Designing a minibinder for a deazaflavin-dependent oxidoreductase

The target is a nitroreductase family deazaflavin-dependent oxidoreductase from the Terrabacteria group.

Target sequence: MGLGSKLRIGWLYTINHSLNRLTGRWARQGSEHFSIVRTVGRKSGKTFETPIIVRPIEGGFVCELTYGPEVNWYRNLVAANGGEIVHNGVTTKIVGLEPMTTAEGIAAFTPFQRRVLRMLKRTHFVKLIAA

Starting binder sequence: MEERLRRLREQYEELEELLEGYRREVEEEDGDESLLRLISLAASLARQMRDNAGPDLDDMDAAGFVIVFILLEEIDRRRRRRRRRRRR

Structure prediction before any mutation:
């Protein structure tokens, strides 16, 4: 880890700390705009909580992978074949993962969300299978 | 990795342009100070995410995008409510 990476992490930590209270309160108060995914670190065994945007569907949730499948929270979810989603104040156990096509995944989002996701050319969608 | 990072920066630039468009719209119509502050916050965060995106993507980078996206959705919601009131 180089010096430039440590400075970048410091800036992101400051931003995340300032906004983390809003995201935590929003999720716990039943906000329908985003969710928290809870995963267990594949090396550390620690629990991590990451804000994500999901849409409920039959059998689980659709999630857009903002940074693709290489992000740590998703890799942890894959390694454990699951985790938990806190959405609208309700905790749901996730027991499986299925890739989705862009067409299938984007259809679960609101019209505004779809416009932004299409504008950004997002293509990584996954179904989080509820227990 | 480098291609994905370039795409990510381009995506934040597109979000910044969208937000600048919303700012001009609000300033031209009624100059709603509360909404302008929200737009400025979202634009500032998007710029910071673009400028600080690195090759070692992590959960903080992902969380930053989610926060920008949530702010943008709230801005759009307020914007549409204002337009409905003006039409009445």
């Amino acid at each position: 880890m180089g010096l430039g990476s440590k400075l970048r992490i410091g800036w992101l930590y400051t931003i995340n700390h300032s906004l983390n209270r809003l995201t935590g309160r929003w999720a716990r108060q039943g906000s329908e705009h985003f969710s928290i995914v809870r995963t267990v670190g594949r090396k550390s065994g620690k629990t991590f909580e990451t804000p994500i945007i999901v849409r409920p569907i039959e059998g689980g949730f659709v999630c857009e992978l903002t940074y693709g499948p290489e992000v740590n929270w998703y890799r942890n979810l894959v390694a454990a074949n699951g985790g938990e989603i806190v959405h609208n104040g309700v905790t749901t156990k996730i027991v499986g993962l299925e890739p989705m096509t862009t067409a299938e995944g984007i259809a679960a989002f609101t019209p505004f969300q779809r416009r932004v996701l299409r504008m950004l050319k997002r293509t990584h969608f996954v179904k989080l299978i509820a227990a | 990795m480098e291609e994905r990072l370039r795409r990510l920066r381009e995506q934040y630039e597109e979000l910044e342009e969208l937000l600048e468009g919303y700012r001009r719209e609000v300033e031209e119509e009624d100059g709603d100070e509360s909404l302008l502050r929200l737009i400025s916050l979202a634009a500032s965060l998007a710029r910071q995410m673009r400028d600080n995106a690195g090759p070692d993507l992590d959960d903080m980078d992902a969380a930053g995008f989610v926060i920008v996206f949530i702010l943008l959705e709230e801005i759009d919601r307020r914007r549409r409510r204002r337009r409905r009131r003006r039409r009445r």

All structures and binding outcomes here are computed predictions, not assay results.

1. For binding to the target, V66A is predicted to be inconsequential. The binder's Val66, in helix 3, rests against the target strand residues Pro51, Ile52 and Ile53, which alanine only grazes. Contacts elsewhere are both gained and lost, and may balance out. The parent sequence, meaning the best design so far, remains the starting binder.

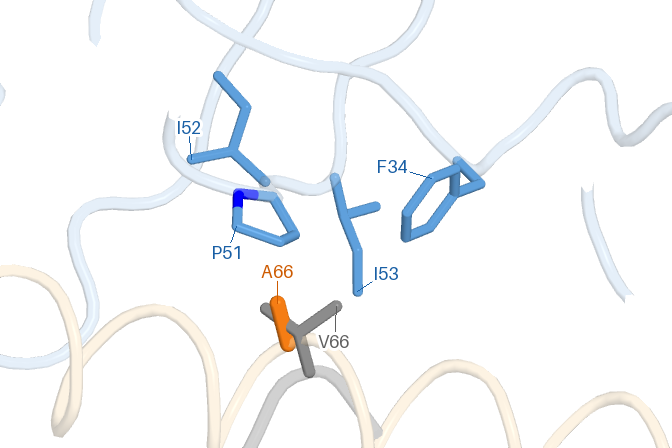
V66A beside target Pro51, Ile52 and Ile53, with the old side chain in gray, the new one in orange and target residues in blue. Dashes in these pictures mark polar contacts in a single prediction; the discussion ignores those that don't recur across predictions.

2. With I70A included, the binder is expected to outbind the parent sequence. Ile70 in binder helix 3 lies against target Trp26 and Phe34, while alanine keeps only Trp26. Binder Val66 now reaches Phe34, and binder Glu73 and Glu74 gain hydrogen bonds to target Gln113 and His33, respectively. A smaller side chain probably lets the helix settle better against this aromatic patch. The edit is carried forward.

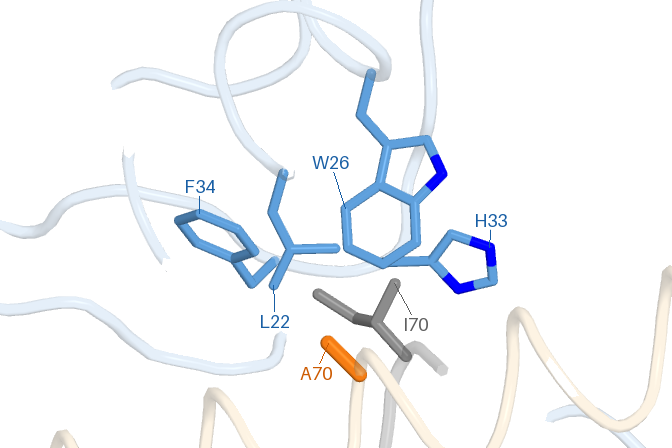
I70A with target Leu22, Trp26, His33 and Phe34.

3. Q11K/D59Q/M60Q, compared with the parent sequence, is predicted to reduce affinity sharply. Before the edits, Gln11 in binder helix 1 hydrogen-bonds to target Arg122 and the Leu120 backbone. In binder helix 3, Asp59 bonds to the backbone of target Asn72 and Trp73, and Met60 touches target Leu12. The variant cannot be placed reliably, so its contacts are unknown. Lysine might repel Arg122 and glutamine might disrupt the backbone bonds, but neither effect is isolated. The edits are dropped.

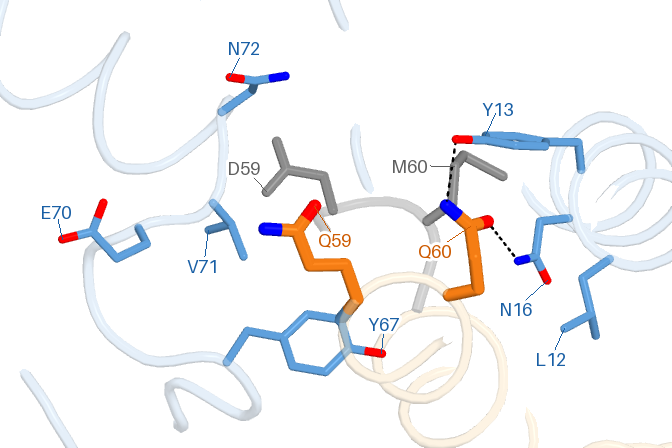
M60Q and D59Q with target residues including Leu12, Tyr13, Asn16 and Asn72.

4. For binding to the target, A62V is predicted to be beneficial. Ala62 in binder helix 3 contacts the target loop residues Thr66 and Tyr67, whereas valine contacts Tyr67 and Val71. Its branched nonpolar side chain plausibly fills the space beside this loop better, outweighing the lost contact between binder Glu14 and target Leu120. The edit joins the parent sequence.

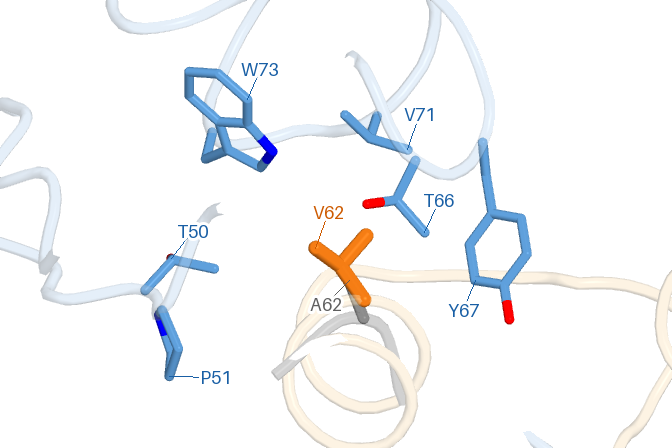
A62V with target residues including Thr66, Tyr67 and Val71.

5. With D59W/A63L/E74R included, the binder is expected to fall far short of the parent sequence. In the unedited helix 3, binder Asp59 bonds to the backbone of target Asn72 and Trp73, Ala63 touches target Pro51, and Glu74 bonds to target His33. No dependable binding geometry emerges for the variant. Losing the aspartate or crowding Pro51 could be responsible, although there are no new contacts to confirm either idea. The parent sequence stands.

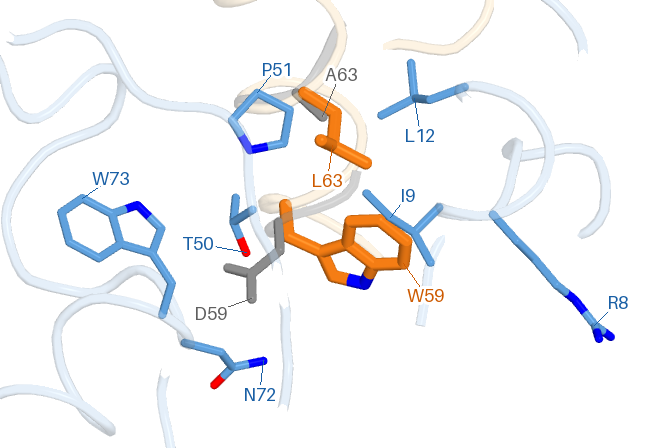
D59W and A63L overlaid on the parent sequence's pose, near target Pro51, Asn72 and Trp73.

6. M49I/D58W/R78F, compared with the parent sequence, is predicted to reduce affinity greatly. Binder position 49, in helix 2, gives up target Trp11. The new Trp58 in the binder's loop meets target Tyr67, while Phe78 in helix 3 finds no lasting partner. Binder Asp59 also loses target Trp73, and binder Phe65 loses target Ile53, so the added aromatic contact may come at the expense of existing ones. None of these edits is kept.

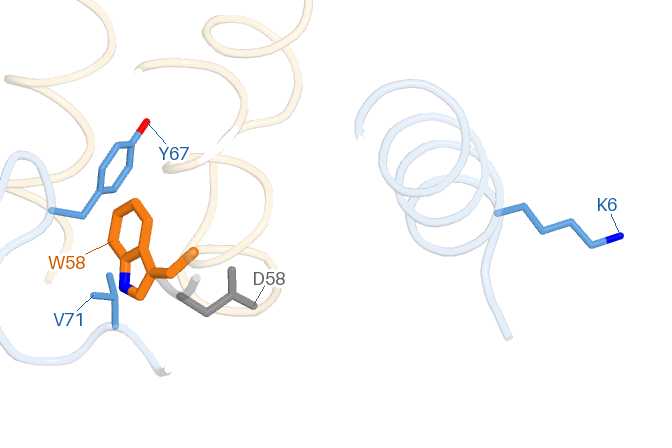
D58W with target Lys6, Tyr67 and Val71.

7. For binding to the target, A63M/R77Q/R78E is predicted to be harmful. All lie in binder helix 3. Met63 retains target Pro51 and adds Leu12, Gln77 stays marginal like the arginine it replaces, and Glu78 makes a salt bridge with target Arg25. Binder Phe65 again loses target Ile53, but the contacts mostly grow and do not readily explain the result. The variant is set aside.

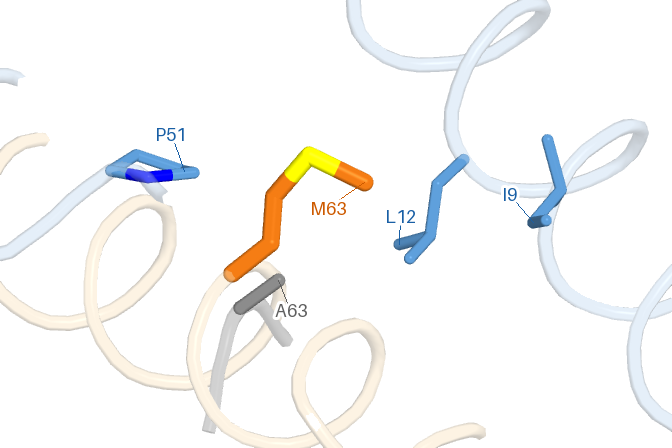
A63M with target Ile9, Leu12 and Pro51.

8. As long as A63G/E73T is included, the binder is predicted to outbind the parent sequence. In binder helix 3, Gly63 nearly lets go of target Pro51, and Thr73 keeps the hydrogen bond to target Gln113 while shedding His33 and Phe112. Binder Asp58 gains a salt bridge with target Arg8, and binder Asp59 and Val62 reach target Thr50. Smaller side chains may seat the helix better, despite glycine's usual cost to helix stability. Their effects cannot be separated, and both edits are retained.

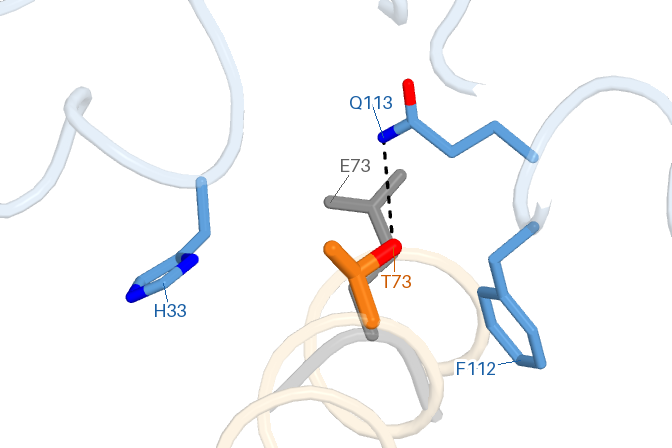
E73T with target His33, Phe112 and Gln113.

9. Q48W/D56L/A70S, relative to the parent sequence, is predicted to weaken affinity severely. Binder position 48, in helix 2, trades target Trp11 for Leu12 and Ile15, and Leu56 in the binder's loop has no stable partner. Binder Ser70 leaves target Trp26 and hydrogen-bonds to the His33 backbone. The whole binder shifts, and its Asp58 loses the salt bridge with target Arg8. That displacement may cost more than the new contacts return. The edits are discarded.

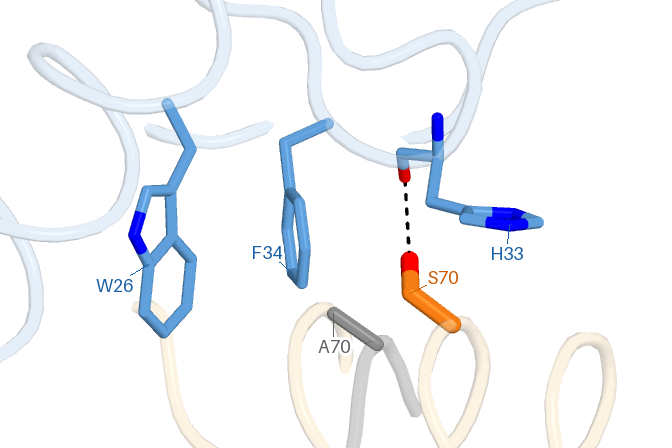
A70S with target Trp26, His33 and Phe34.

10. For binding to the target, A70I is predicted to be very harmful. Binder Ala70 touches target Trp26 and His33, and the restored isoleucine touches Trp26, Gly30 and Phe34. Farther away, binder Leu45 loses target Ile15 and binder Asp59 loses target Asn72. Together with variant 2, this suggests that bulk at position 70 compromises the fit elsewhere, even when it packs well locally. Alanine stays.

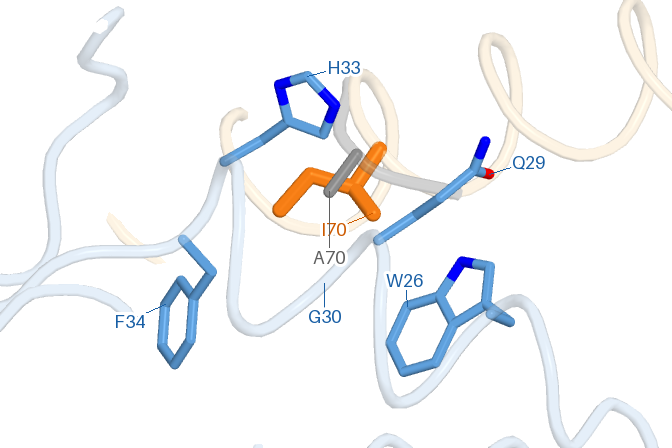
A70I with target residues including Trp26, Gly30 and Phe34.

11. With L57W/D61L included, the binder is expected to underperform the parent sequence by a wide margin. Leu57 in the binder's loop leans on target Tyr67, but tryptophan makes no persistent contact. In binder helix 3, Leu61 still meets Tyr67 but cannot form aspartate's salt bridge with target Arg8. Binder Asn52 and Asp58 lose Arg8 too, making the loss of this polar anchor a likely contributor. Neither edit is kept.

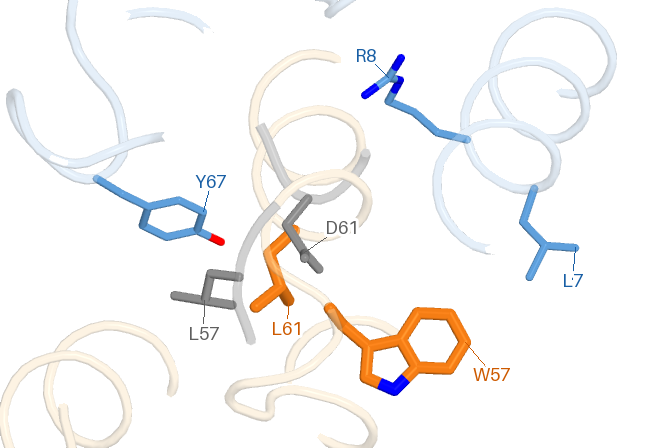
D61L and L57W with target Leu7, Arg8 and Tyr67.

12. S44D, compared with the parent sequence, is predicted to preserve affinity for the target. Neither serine nor aspartate at this position in binder helix 2 engages the target consistently, which probably explains why the added charge matters so little. The parent sequence keeps serine.

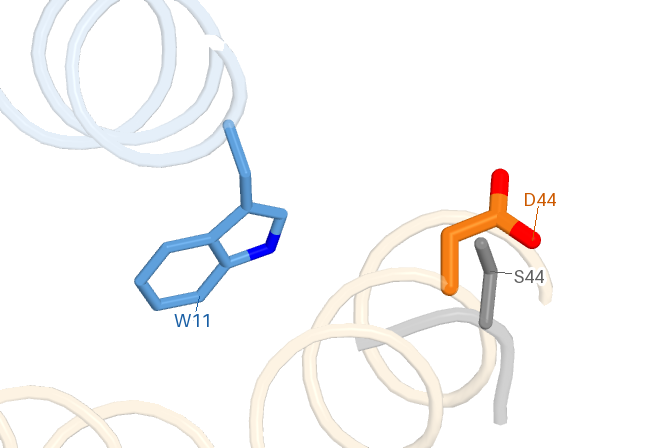
S44D with target Trp11.

13. For binding to the target, V66A is again predicted to be inconsequential, now in the updated parent sequence. Binder Val66 contacts target Phe34, Pro51, Ile52 and Ile53, while alanine holds only Pro51 and Ile52. Binder Ile67 gains a contact with Pro51 and may partly compensate. Valine stays, although its extra packing appears dispensable.

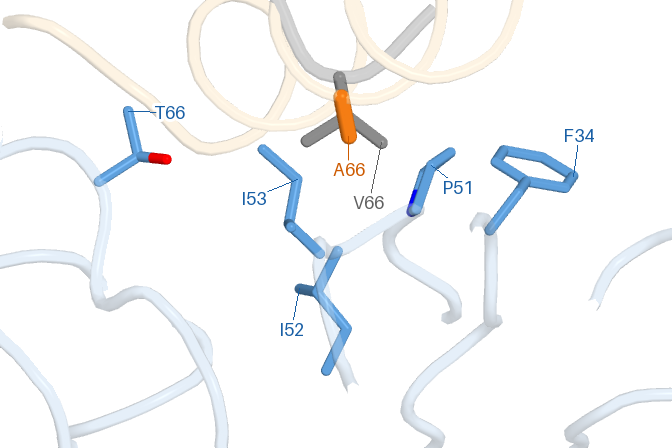
V66A with target Phe34, Pro51, Ile52, Ile53 and Thr66.

14. With L45M/L57F included, the binder is expected to underperform the parent sequence. Met45 in binder helix 2 touches target Trp11 and Ile15, and Phe57 in the binder's loop touches target Tyr67, just as the leucines do. With the partners unchanged, the contacts do not account for the decline. Both leucines remain.

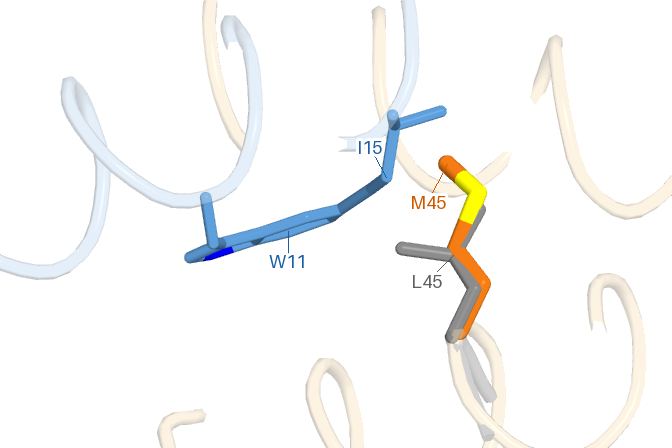
L45M with target Trp11 and Ile15.

15. Q11E/Y22W/L57I, compared with the parent sequence, is predicted to enhance affinity for the target. In binder helix 1, Glu11 exchanges glutamine's hydrogen bonds for a salt bridge with target Arg122 while staying against Leu120. Binder Trp22 rests on target Phe112, which tyrosine only brushes, and binder Ile57 keeps target Tyr67. Charge pairing and a broader aromatic surface are both plausible contributors, though no edit is tested alone. This variant becomes the parent sequence.

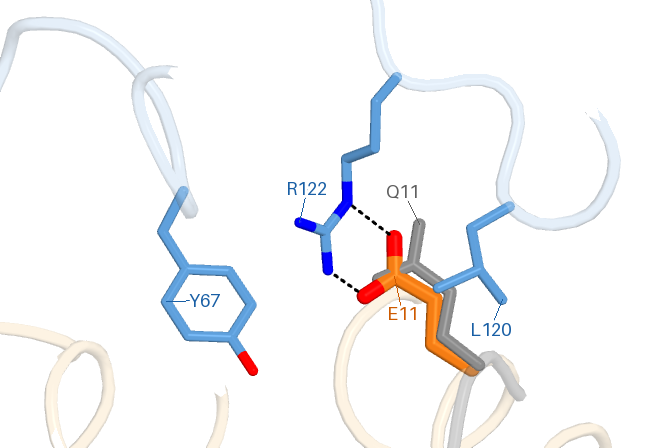
Q11E with target Tyr67, Leu120 and Arg122.

16. For binding to the target, R77E is predicted to make little difference. Arg77 in binder helix 3 has no regular partner. Glutamate gains a hydrogen bond to target His33 but also sits near the negative charge of target Glu32, so attraction and repulsion may cancel. The edit is not adopted.

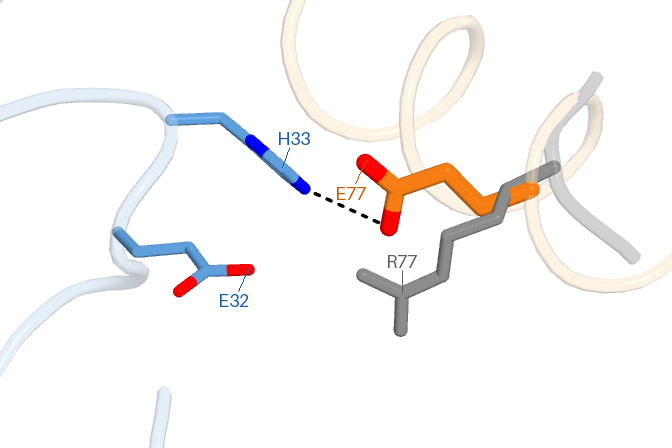
R77E with target Glu32 and His33.

17. With D61Y/A70D included, the binder is expected to bind less well than the parent sequence. In binder helix 3, Tyr61 retains target Tyr67 but forfeits the salt bridge with Arg8. Binder Asp70 keeps target Phe34 and swaps Trp26 for His33. Either the missing salt bridge or the cost of placing a charge against an aromatic patch could explain the result. The edits are dropped.

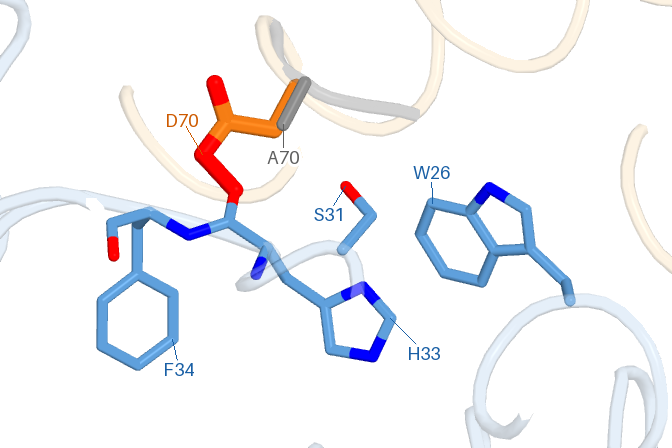
A70D with target Trp26, Ser31, His33 and Phe34.

The best design overall is variant 15, which carries Q11E/Y22W/L57I/A62V/A63G/A70/E73T side chains, its Ala70 coming from I70A. It is predicted to bind far better than the starting binder, and its interface is modelled with confidence.

Final binder sequence: MEERLRRLREEYEELEELLEGWRREVEEEDGDESLLRLISLAASLARQMRDNAGPDIDDMDVGGFVIVFALLTEIDRRRRRRRRRRRR

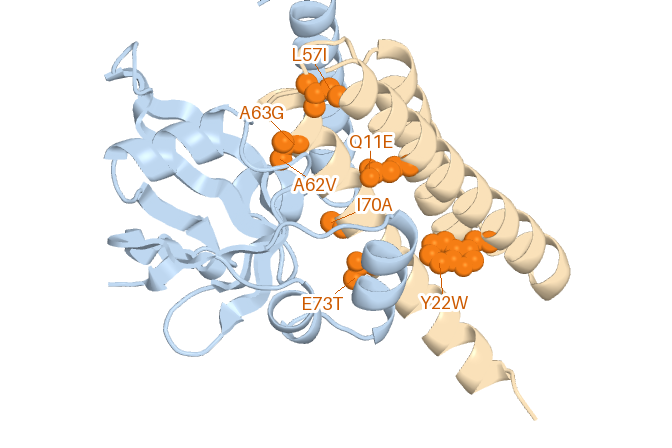
The final complex, with the target in pale blue, the binder in pale orange and side chains that differ from the start as orange spheres.

For this target, the predictions favor an interface built around binder helix 3. Its Phe65 and Phe69 cover a largely nonpolar surface that includes target Ile53, Val116 and Leu120, although neither is tested by an edit. The clearest preferences, each isolated by a variant, are valine over alanine at binder position 62, beside target Val71, and alanine over isoleucine at 70, against target Trp26 and Phe34. Binder position 66 accepts either valine or alanine.

On the weaker evidence of combined edits, the predictions favor the compact binder residues Gly63 and Thr73, Trp22 against target Phe112, and an aliphatic residue at binder position 57 against target Tyr67. They also favor acidic binder residues with defined partners: Glu11 for target Arg122, Asp61 for target Arg8, and Asp59 for the backbone of target Asn72 and Trp73. The changes to avoid in the binder are bulk at 70 and, more tentatively, polar side chains there, large ones at 63, aromatics at 57, and replacement of Asp59 or Asp61.